Biochemist: The target is an expansin-like EG45 domain-containing protein from Platanthera zijinensis: MRAASACFGFEDKGVALISLSDKLWDGGKACGSRYFLNCKRGNNDCTEHVGSTAGIVAMVVDNCGDCGGAAMLLSEEVFIGLGKLEVGTVLVSYQRSI

The starting design is a 90-residue minibinder: QKVIEINVKKDKLTADDLKAIFEKYFPNAKIQQNGDEDGDIYRFAAELKDAEVFMFLEKNEDDETLWDGNLLIVKKDGSQQKYTVKIKAQ

Structure prediction before any mutation:
Amino acid sequence: MRAASACFGFEDKGVALISLSDKLWDGGKACGSRYFLNCKRGNNDCTEHVGSTAGIVAMVVDNCGDCGGAAMLLSEEVFIGLGKLEVGTVLVSYQRSI
Amino acid sequence: QKVIEINVKKDKLTADDLKAIFEKYFPNAKIQQNGDEDGDIYRFAAELKDAEVFMFLEKNEDDETLWDGNLLIVKKDGSQQKYTVKIKAQ
């Protein structure tokens, strides 16, 4: 059973989802905002294939507190759009867009 | 898989040059621009009638005349069209 998200409860908001650390959470005002995420080259194994770069837009649906020291937690769909799952982390450049 | 390649006849590309290139493709849209403190990353966004456009450019570490990154077109239904972008000063 999937836990309820802080922003939308059990509402299905698709697969391109992120949870924000407390420092980015903005008291819950970040709910539903989108982030333009890009994998930073040279520092990790960015997902790349011919003719594309590692970037994706994702929606904020939850708060993860300290997030294990990370800025945010990424759904699997967002993660594979940026980096390799077997690495477990990915260094990103991010900008909240709305 | 789509690639946007742009060659500019200049010694180097400034922030204003990158902005002008983006504006050439989205001339009537509301444009937002952000950059990092070092001038090595620029982001552009444009709001269109039926979509949002985001462009990320990073100065190449091995070739300071090359900026590469991506452009994403995000439609109302959440689908994203992705392009690789390369902008080169020659």

How does it sit?

Structural biologist: All structures and outcomes here are computed, with effects inferred by comparing predicted interfaces rather than measured. The binder lays its strands against the target. Its Phe54, Phe56 and Leu72 gather around target Phe36, while its Glu52 and Asp68 form salt bridges with target Arg34 and Arg41, respectively.

Biochemist: Binder Phe56, on strand 4, rests against target Phe36 and Asn38. What is predicted for binding with Phe56Trp?

Structural biologist: Decline. The variant has no reliable pose, so its contacts are unknown. The larger indole may not fit.

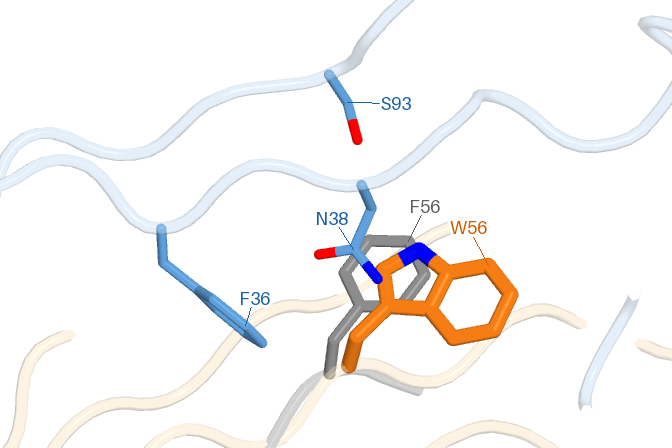
Binder Phe56Trp near target Phe36, Asn38 and Ser93, with the old side chain gray, the new one orange and target residues blue. Here and below, any dashes link polar atoms that lie close in one sampled model; the description keeps to bonds found in a majority of the models.

Biochemist: Binder Asn70 hydrogen-bonds to target Asn38, and binder Gln80 to the backbone of target Val57. Imagine Asn70Ser with Gln80Ile. How would affinity compare?

Structural biologist: It is predicted to be lower than the starting design's, again without a trustworthy pose. Serine has less reach and isoleucine's side chain cannot hydrogen-bond, so either could be responsible.

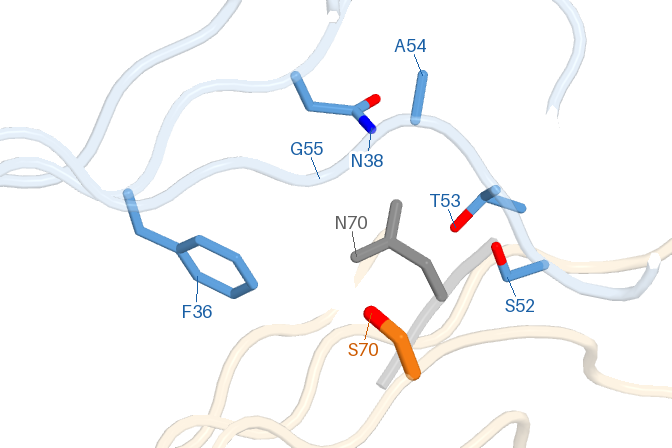
Binder Asn70Ser near target Phe36, Asn38 and Ser52 through Gly55.

Biochemist: Binder Tyr42, on strand 3, has no lasting target contact, and Glu58, on strand 4, only grazes target Arg41. Is Tyr42His with Glu58Gln worth pursuing?

Structural biologist: Yes, predicted binding is far better, making this the best design so far. His42 stays out of contact, but Gln58 lies against target Arg41 and hydrogen-bonds to its backbone. Binder Ile41 also meets target Lys40. The amide may anchor this target loop, though neither mutation is tested alone.

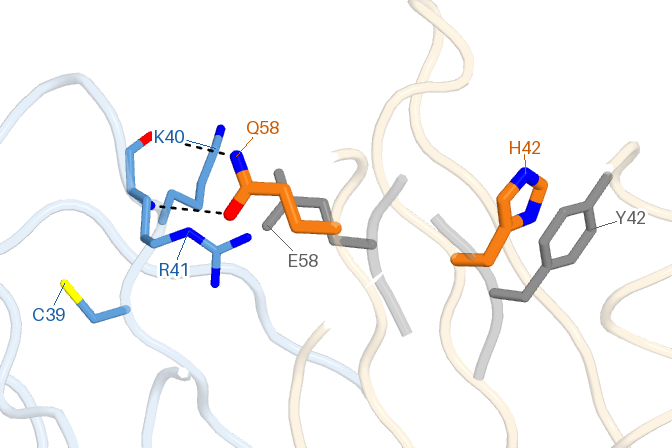
Binder Glu58Gln and Tyr42His, with target Cys39, Lys40 and Arg41.

Biochemist: Binder Phe56 now touches target Ser93 as well as Phe36 and Asn38. Would Phe56Gln strengthen the grip?

Structural biologist: No, the predicted grip is much weaker, and no dependable pose emerges. A flexible, polar side chain probably cannot replace a flat hydrophobic ring beside target Phe36.

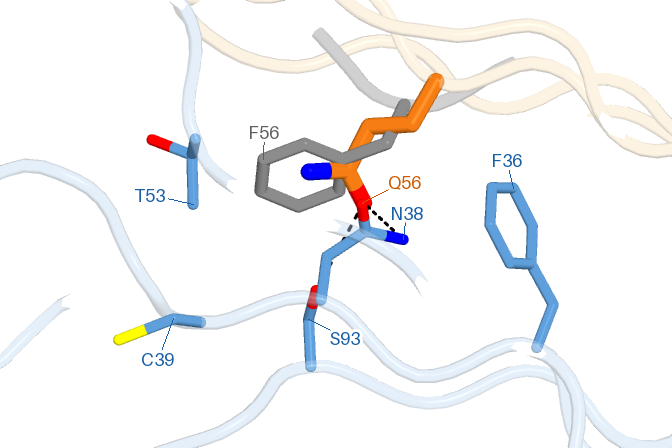
Binder Phe56Gln near target Phe36, Asn38, Cys39, Thr53 and Ser93.

Biochemist: Binder Arg43, on strand 3, hydrogen-bonds to target Ser93 and leans on target Gln95. True or false: Arg43Asn binds less tightly than the best design so far.

Structural biologist: False; it is predicted to bind far more tightly and is carried forward. Asn43 keeps those contacts, while binder Asn34 gains hydrogen bonds to target Gln95 and the Tyr94 backbone, and binder Lys30 reaches target Ile98. The shorter side chain may let the neighboring strand approach, outweighing the loss of binder Asp68's salt bridge.

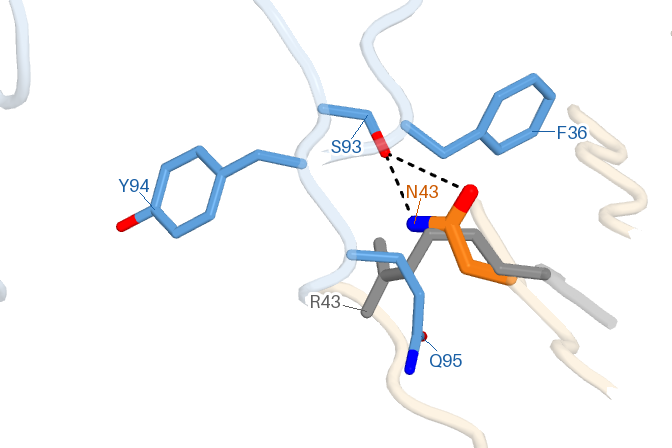
Binder Arg43Asn near target Phe36, Ser93, Tyr94 and Gln95.

Biochemist: Binder Asn34 makes those hydrogen bonds from strand 2, while binder Lys59 has no stable contact. Briefly, how does Asn34Met with Lys59Ala change binding?

Structural biologist: It erodes predicted binding. Met34 only brushes target Tyr94 and Gln95, and Ala59 scarcely reaches target Arg41. Losing the amide's hydrogen bonds is the likelier cause, although the mutations come together.

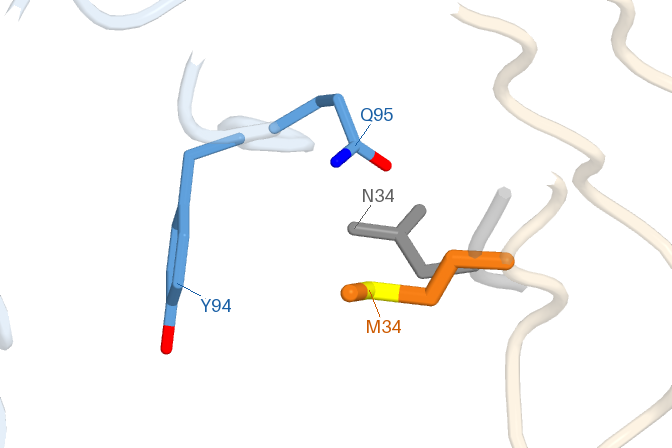
Binder Asn34Met near target Tyr94 and Gln95.

Biochemist: Binder Glu52 pairs with target Arg34 and contacts Ser97 and the Ile98 backbone. Binder Leu72, on strand 5, touches target Phe36 and Val57. A verdict on the predicted effect of Glu52Asp with Leu72Ala?

Structural biologist: Improvement. This becomes the best design so far. Asp52 retains the salt bridge and the Ser97 contact, Ala72 touches only target Phe36, and binder Phe54 shifts from target Val57 toward Arg34. Smaller side chains may let the surfaces settle together, but I cannot divide the credit.

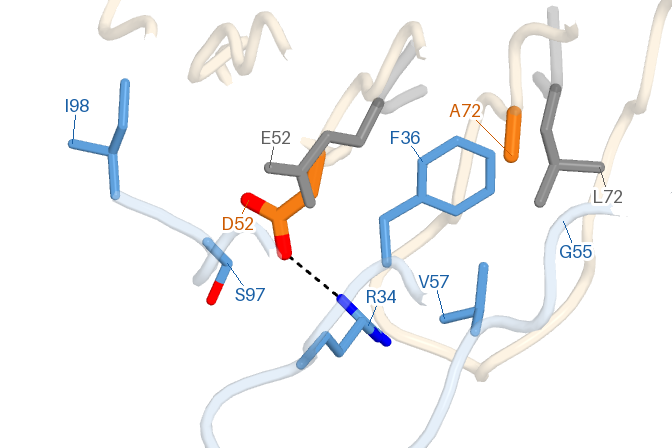
Binder Glu52Asp and Leu72Ala, with target Arg34, Phe36, Gly55, Val57, Ser97 and Ile98.

Biochemist: Binder Val74 sits against target Arg34 and Val57. Binder Lys82, on strand 6, touches target Thr53 and hydrogen-bonds to the Gly55 backbone. Suppose only Val74Phe and Lys82Thr change. How does affinity compare?

Structural biologist: Modelled affinity is lower. Phe74 keeps the same partners, but Thr82 loses hold of the target and binder Asp52 loses its salt bridge. The ring may disturb target Arg34, threonine may be too short, or both.

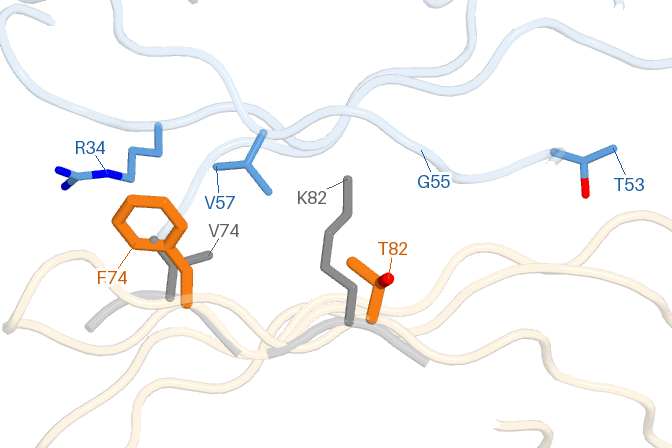
Binder Val74Phe and Lys82Thr, with target Arg34, Thr53, Gly55 and Val57.

Biochemist: Binder Gln32 rests on target Ile98, and binder Glu61, in a loop, skims target Arg41 and Gly42. Is Gln32Ile with Glu61Leu worth taking further?

Structural biologist: Not for binding, which is predicted to be about unchanged, so neither is kept. Ile32 still meets target Ile98, and Leu61 lies against target Arg41. Extra hydrophobicity at these edges seems to add little.

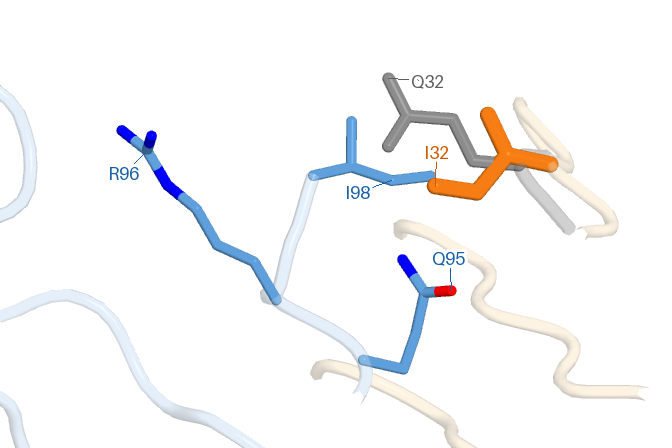
Binder Gln32Ile near target Gln95, Arg96 and Ile98.

Biochemist: Binder Asn43 now just rests on target Gln95, while binder Phe54 spans target Arg34, Phe36, Gln95 and Ser97. Would Asn43Gln with Phe54Tyr tighten the hold?

Structural biologist: No, the modelled hold weakens. Gln43 hydrogen-bonds to target Ser93 and the Tyr94 backbone, but binder Asn34 loses its bond to that backbone, and Tyr54 keeps only target Phe36 and Ser97. Either enlargement might spoil the fit, despite the new hydrogen bonds.

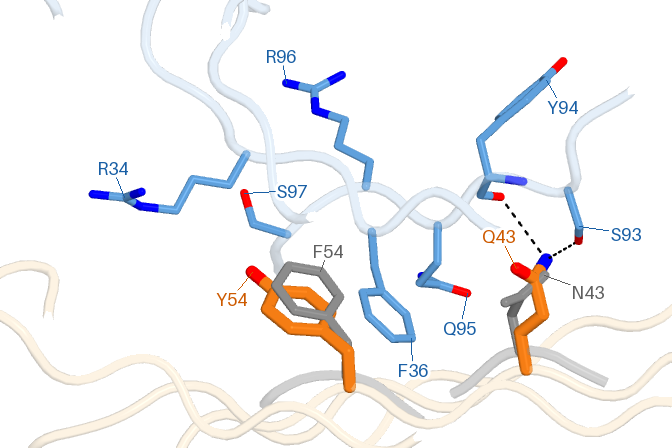
Binder Phe54Tyr and Asn43Gln, with target Arg34, Phe36 and Ser93 through Ser97.

Biochemist: Take binder Asn43 again, beside target Gln95, and binder Gln58, bonded to the target Arg41 backbone. True or false: Asn43Thr with Gln58Glu binds less tightly.

Structural biologist: False; predicted binding is roughly equal, and the best design so far stands. Thr43 hydrogen-bonds to target Gln95, and Glu58 keeps the backbone bond while adding a salt bridge to target Arg41. Unless the effects cancel, this suggests another small polar residue suits position 43, and position 58 need not be neutral.

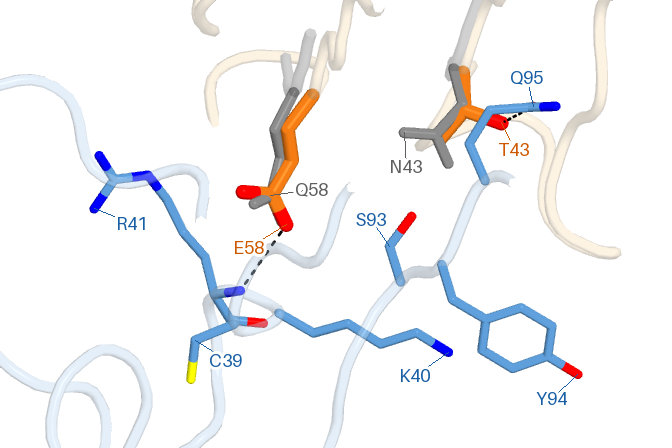
Binder Gln58Glu and Asn43Thr, with target Cys39 through Arg41 and Ser93 through Gln95.

Biochemist: Binder Lys30, in a loop, touches target Ile98, and binder Lys82 holds target Thr53 and Gly55. What does Lys30Arg with Lys82Asp do?

Structural biologist: It reduces predicted binding. Arg30 preserves the Ile98 contact, whereas Asp82 disengages, as threonine did. Lysine's reach and its ability to donate a hydrogen bond probably matter, though position 82 never changes alone.

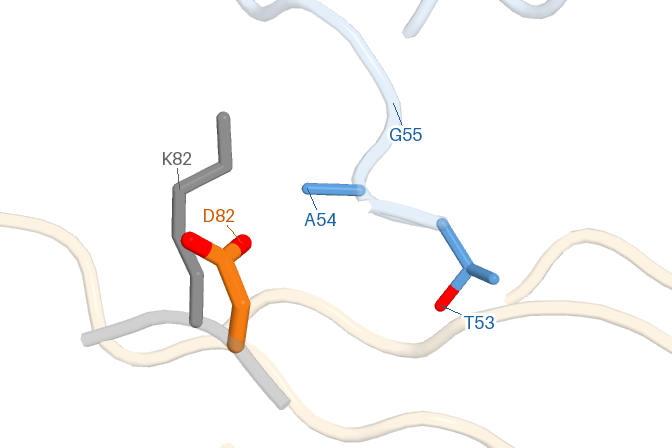
Binder Lys82Asp near target Thr53, Ala54 and Gly55.

Biochemist: Binder Phe56 still contacts target Phe36, Asn38 and Ser93. What verdict describes the prediction for Phe56Leu?

Structural biologist: Decline. Leu56 retains target Phe36 and Asn38 but misses Ser93. With tryptophan and glutamine also faring worse, the site seems to favor phenylalanine's size and shape, beyond hydrophobicity alone.

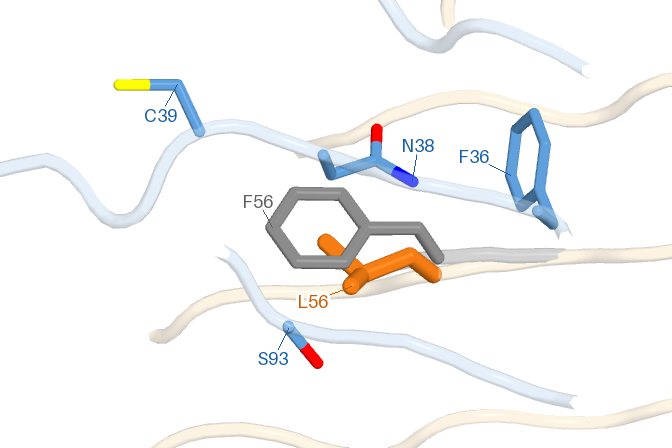
Binder Phe56Leu near target Phe36, Asn38, Cys39 and Ser93.

Biochemist: Binder Gln33 hardly reaches target Gln95, while binder Phe54 covers target Arg34, Phe36, Gln95 and Ser97. Picture Gln33Phe with Phe54Gln. Where does affinity land?

Structural biologist: Far below the best design so far, by prediction. Phe33 finds no lasting partner. Gln54 hydrogen-bonds to the target Gln95 backbone and still touches Phe36 and Ser97, but it leaves target Arg34, and binder Asp52's salt bridge disappears. Losing the central ring is the more plausible cause, though it is not isolated.

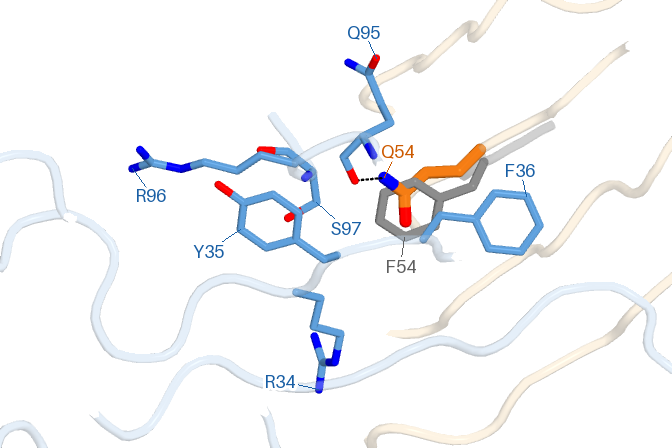
Binder Phe54Gln near target Arg34 through Phe36 and Gln95 through Ser97.

Biochemist: Binder Glu61 makes only glancing contact with target Arg41 and Gly42. Does Glu61Phe merit pursuing?

Structural biologist: Not for binding; the prediction is about the same, so it is not adopted. Phe61 makes no persistent target contact. Together with the leucine variant, that suggests this loop position contributes little.

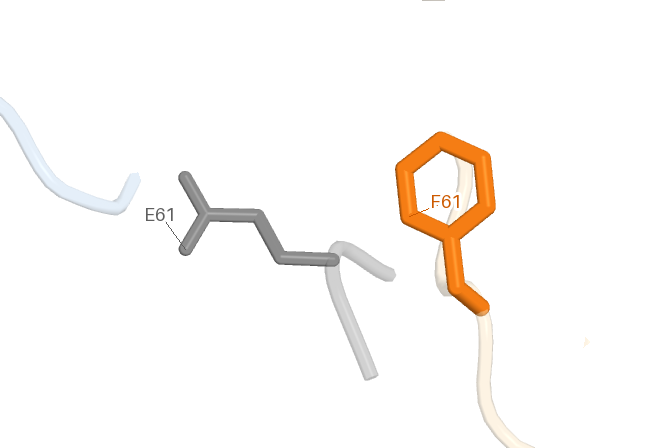
Binder Glu61Phe, with the old binder laid onto the new pose and no target residue close enough to draw.

Biochemist: Binder Asp52 pairs with target Arg34 and touches Ser97, while binder Gly78, on strand 6, barely meets that arginine. Would Asp52Trp with Gly78Tyr strengthen the grip?

Structural biologist: No, it is predicted to weaken. Trp52 lies against target Arg34 and Ser97 but cannot form the salt bridge. Tyr78 hydrogen-bonds to target Arg34 and touches target Met59. The new contacts may not repay the lost charge pair, or either ring may fit poorly.

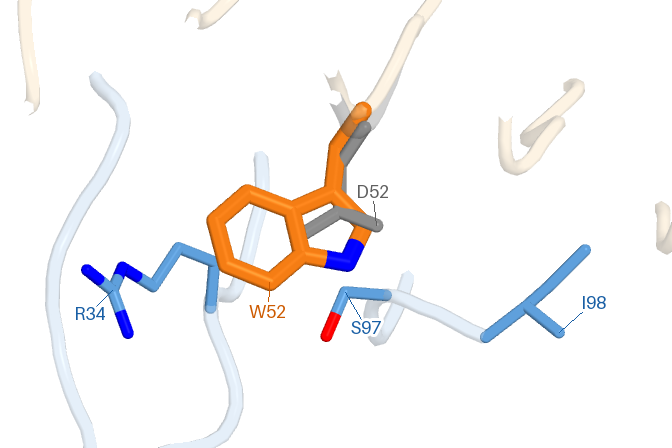
Binder Asp52Trp near target Arg34, Ser97 and Ile98.

Biochemist: Which design is best overall?

Structural biologist: The one carrying Tyr42His, Arg43Asn, Glu52Asp, Glu58Gln and Leu72Ala. Its interface is confidently modelled, and its predicted binding is far better than the starting design's.

Its sequence is: QKVIEINVKKDKLTADDLKAIFEKYFPNAKIQQNGDEDGDIHNFAAELKDADVFMFLQKNEDDETLWDGNLAIVKKDGSQQKYTVKIKAQ

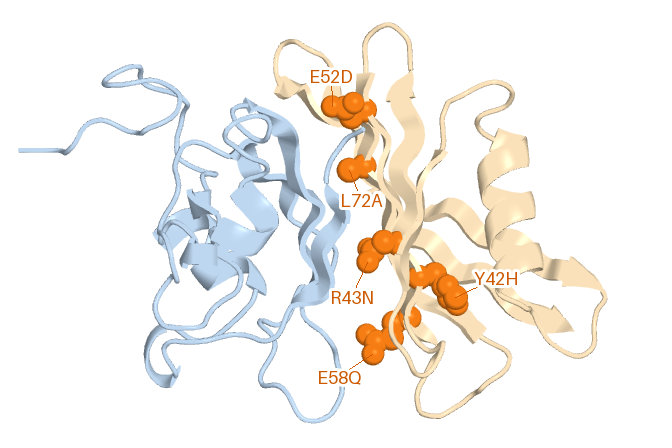
The whole final complex, with the target pale blue, the binder pale orange and side chains that differ from the start as orange spheres.

Biochemist: So what does this target want from a binder?

Structural biologist: The predictions favor phenylalanines at binder positions 54 and 56 against target Phe36, with a small residue at 72 and valine at 74 alongside. Around that center, they favor an acid at binder 52 for target Arg34, asparagine at 34 and a short polar residue at 43 for target Tyr94 and Gln95, and glutamine or perhaps glutamate at 58 for target Arg41. Binder Asn70 and Lys82 hold target Asn38 and the Gly55 backbone.

They disfavor replacing either central phenylalanine, lengthening position 43, shortening 82, or trading the polar contacts at 34 and 52 for hydrophobic bulk, while hydrophobic residues at 32 and 61 bring no evident gain. The preferences at 43 and 56 are the firmest, because mutations made alone support them; most others rest on paired changes.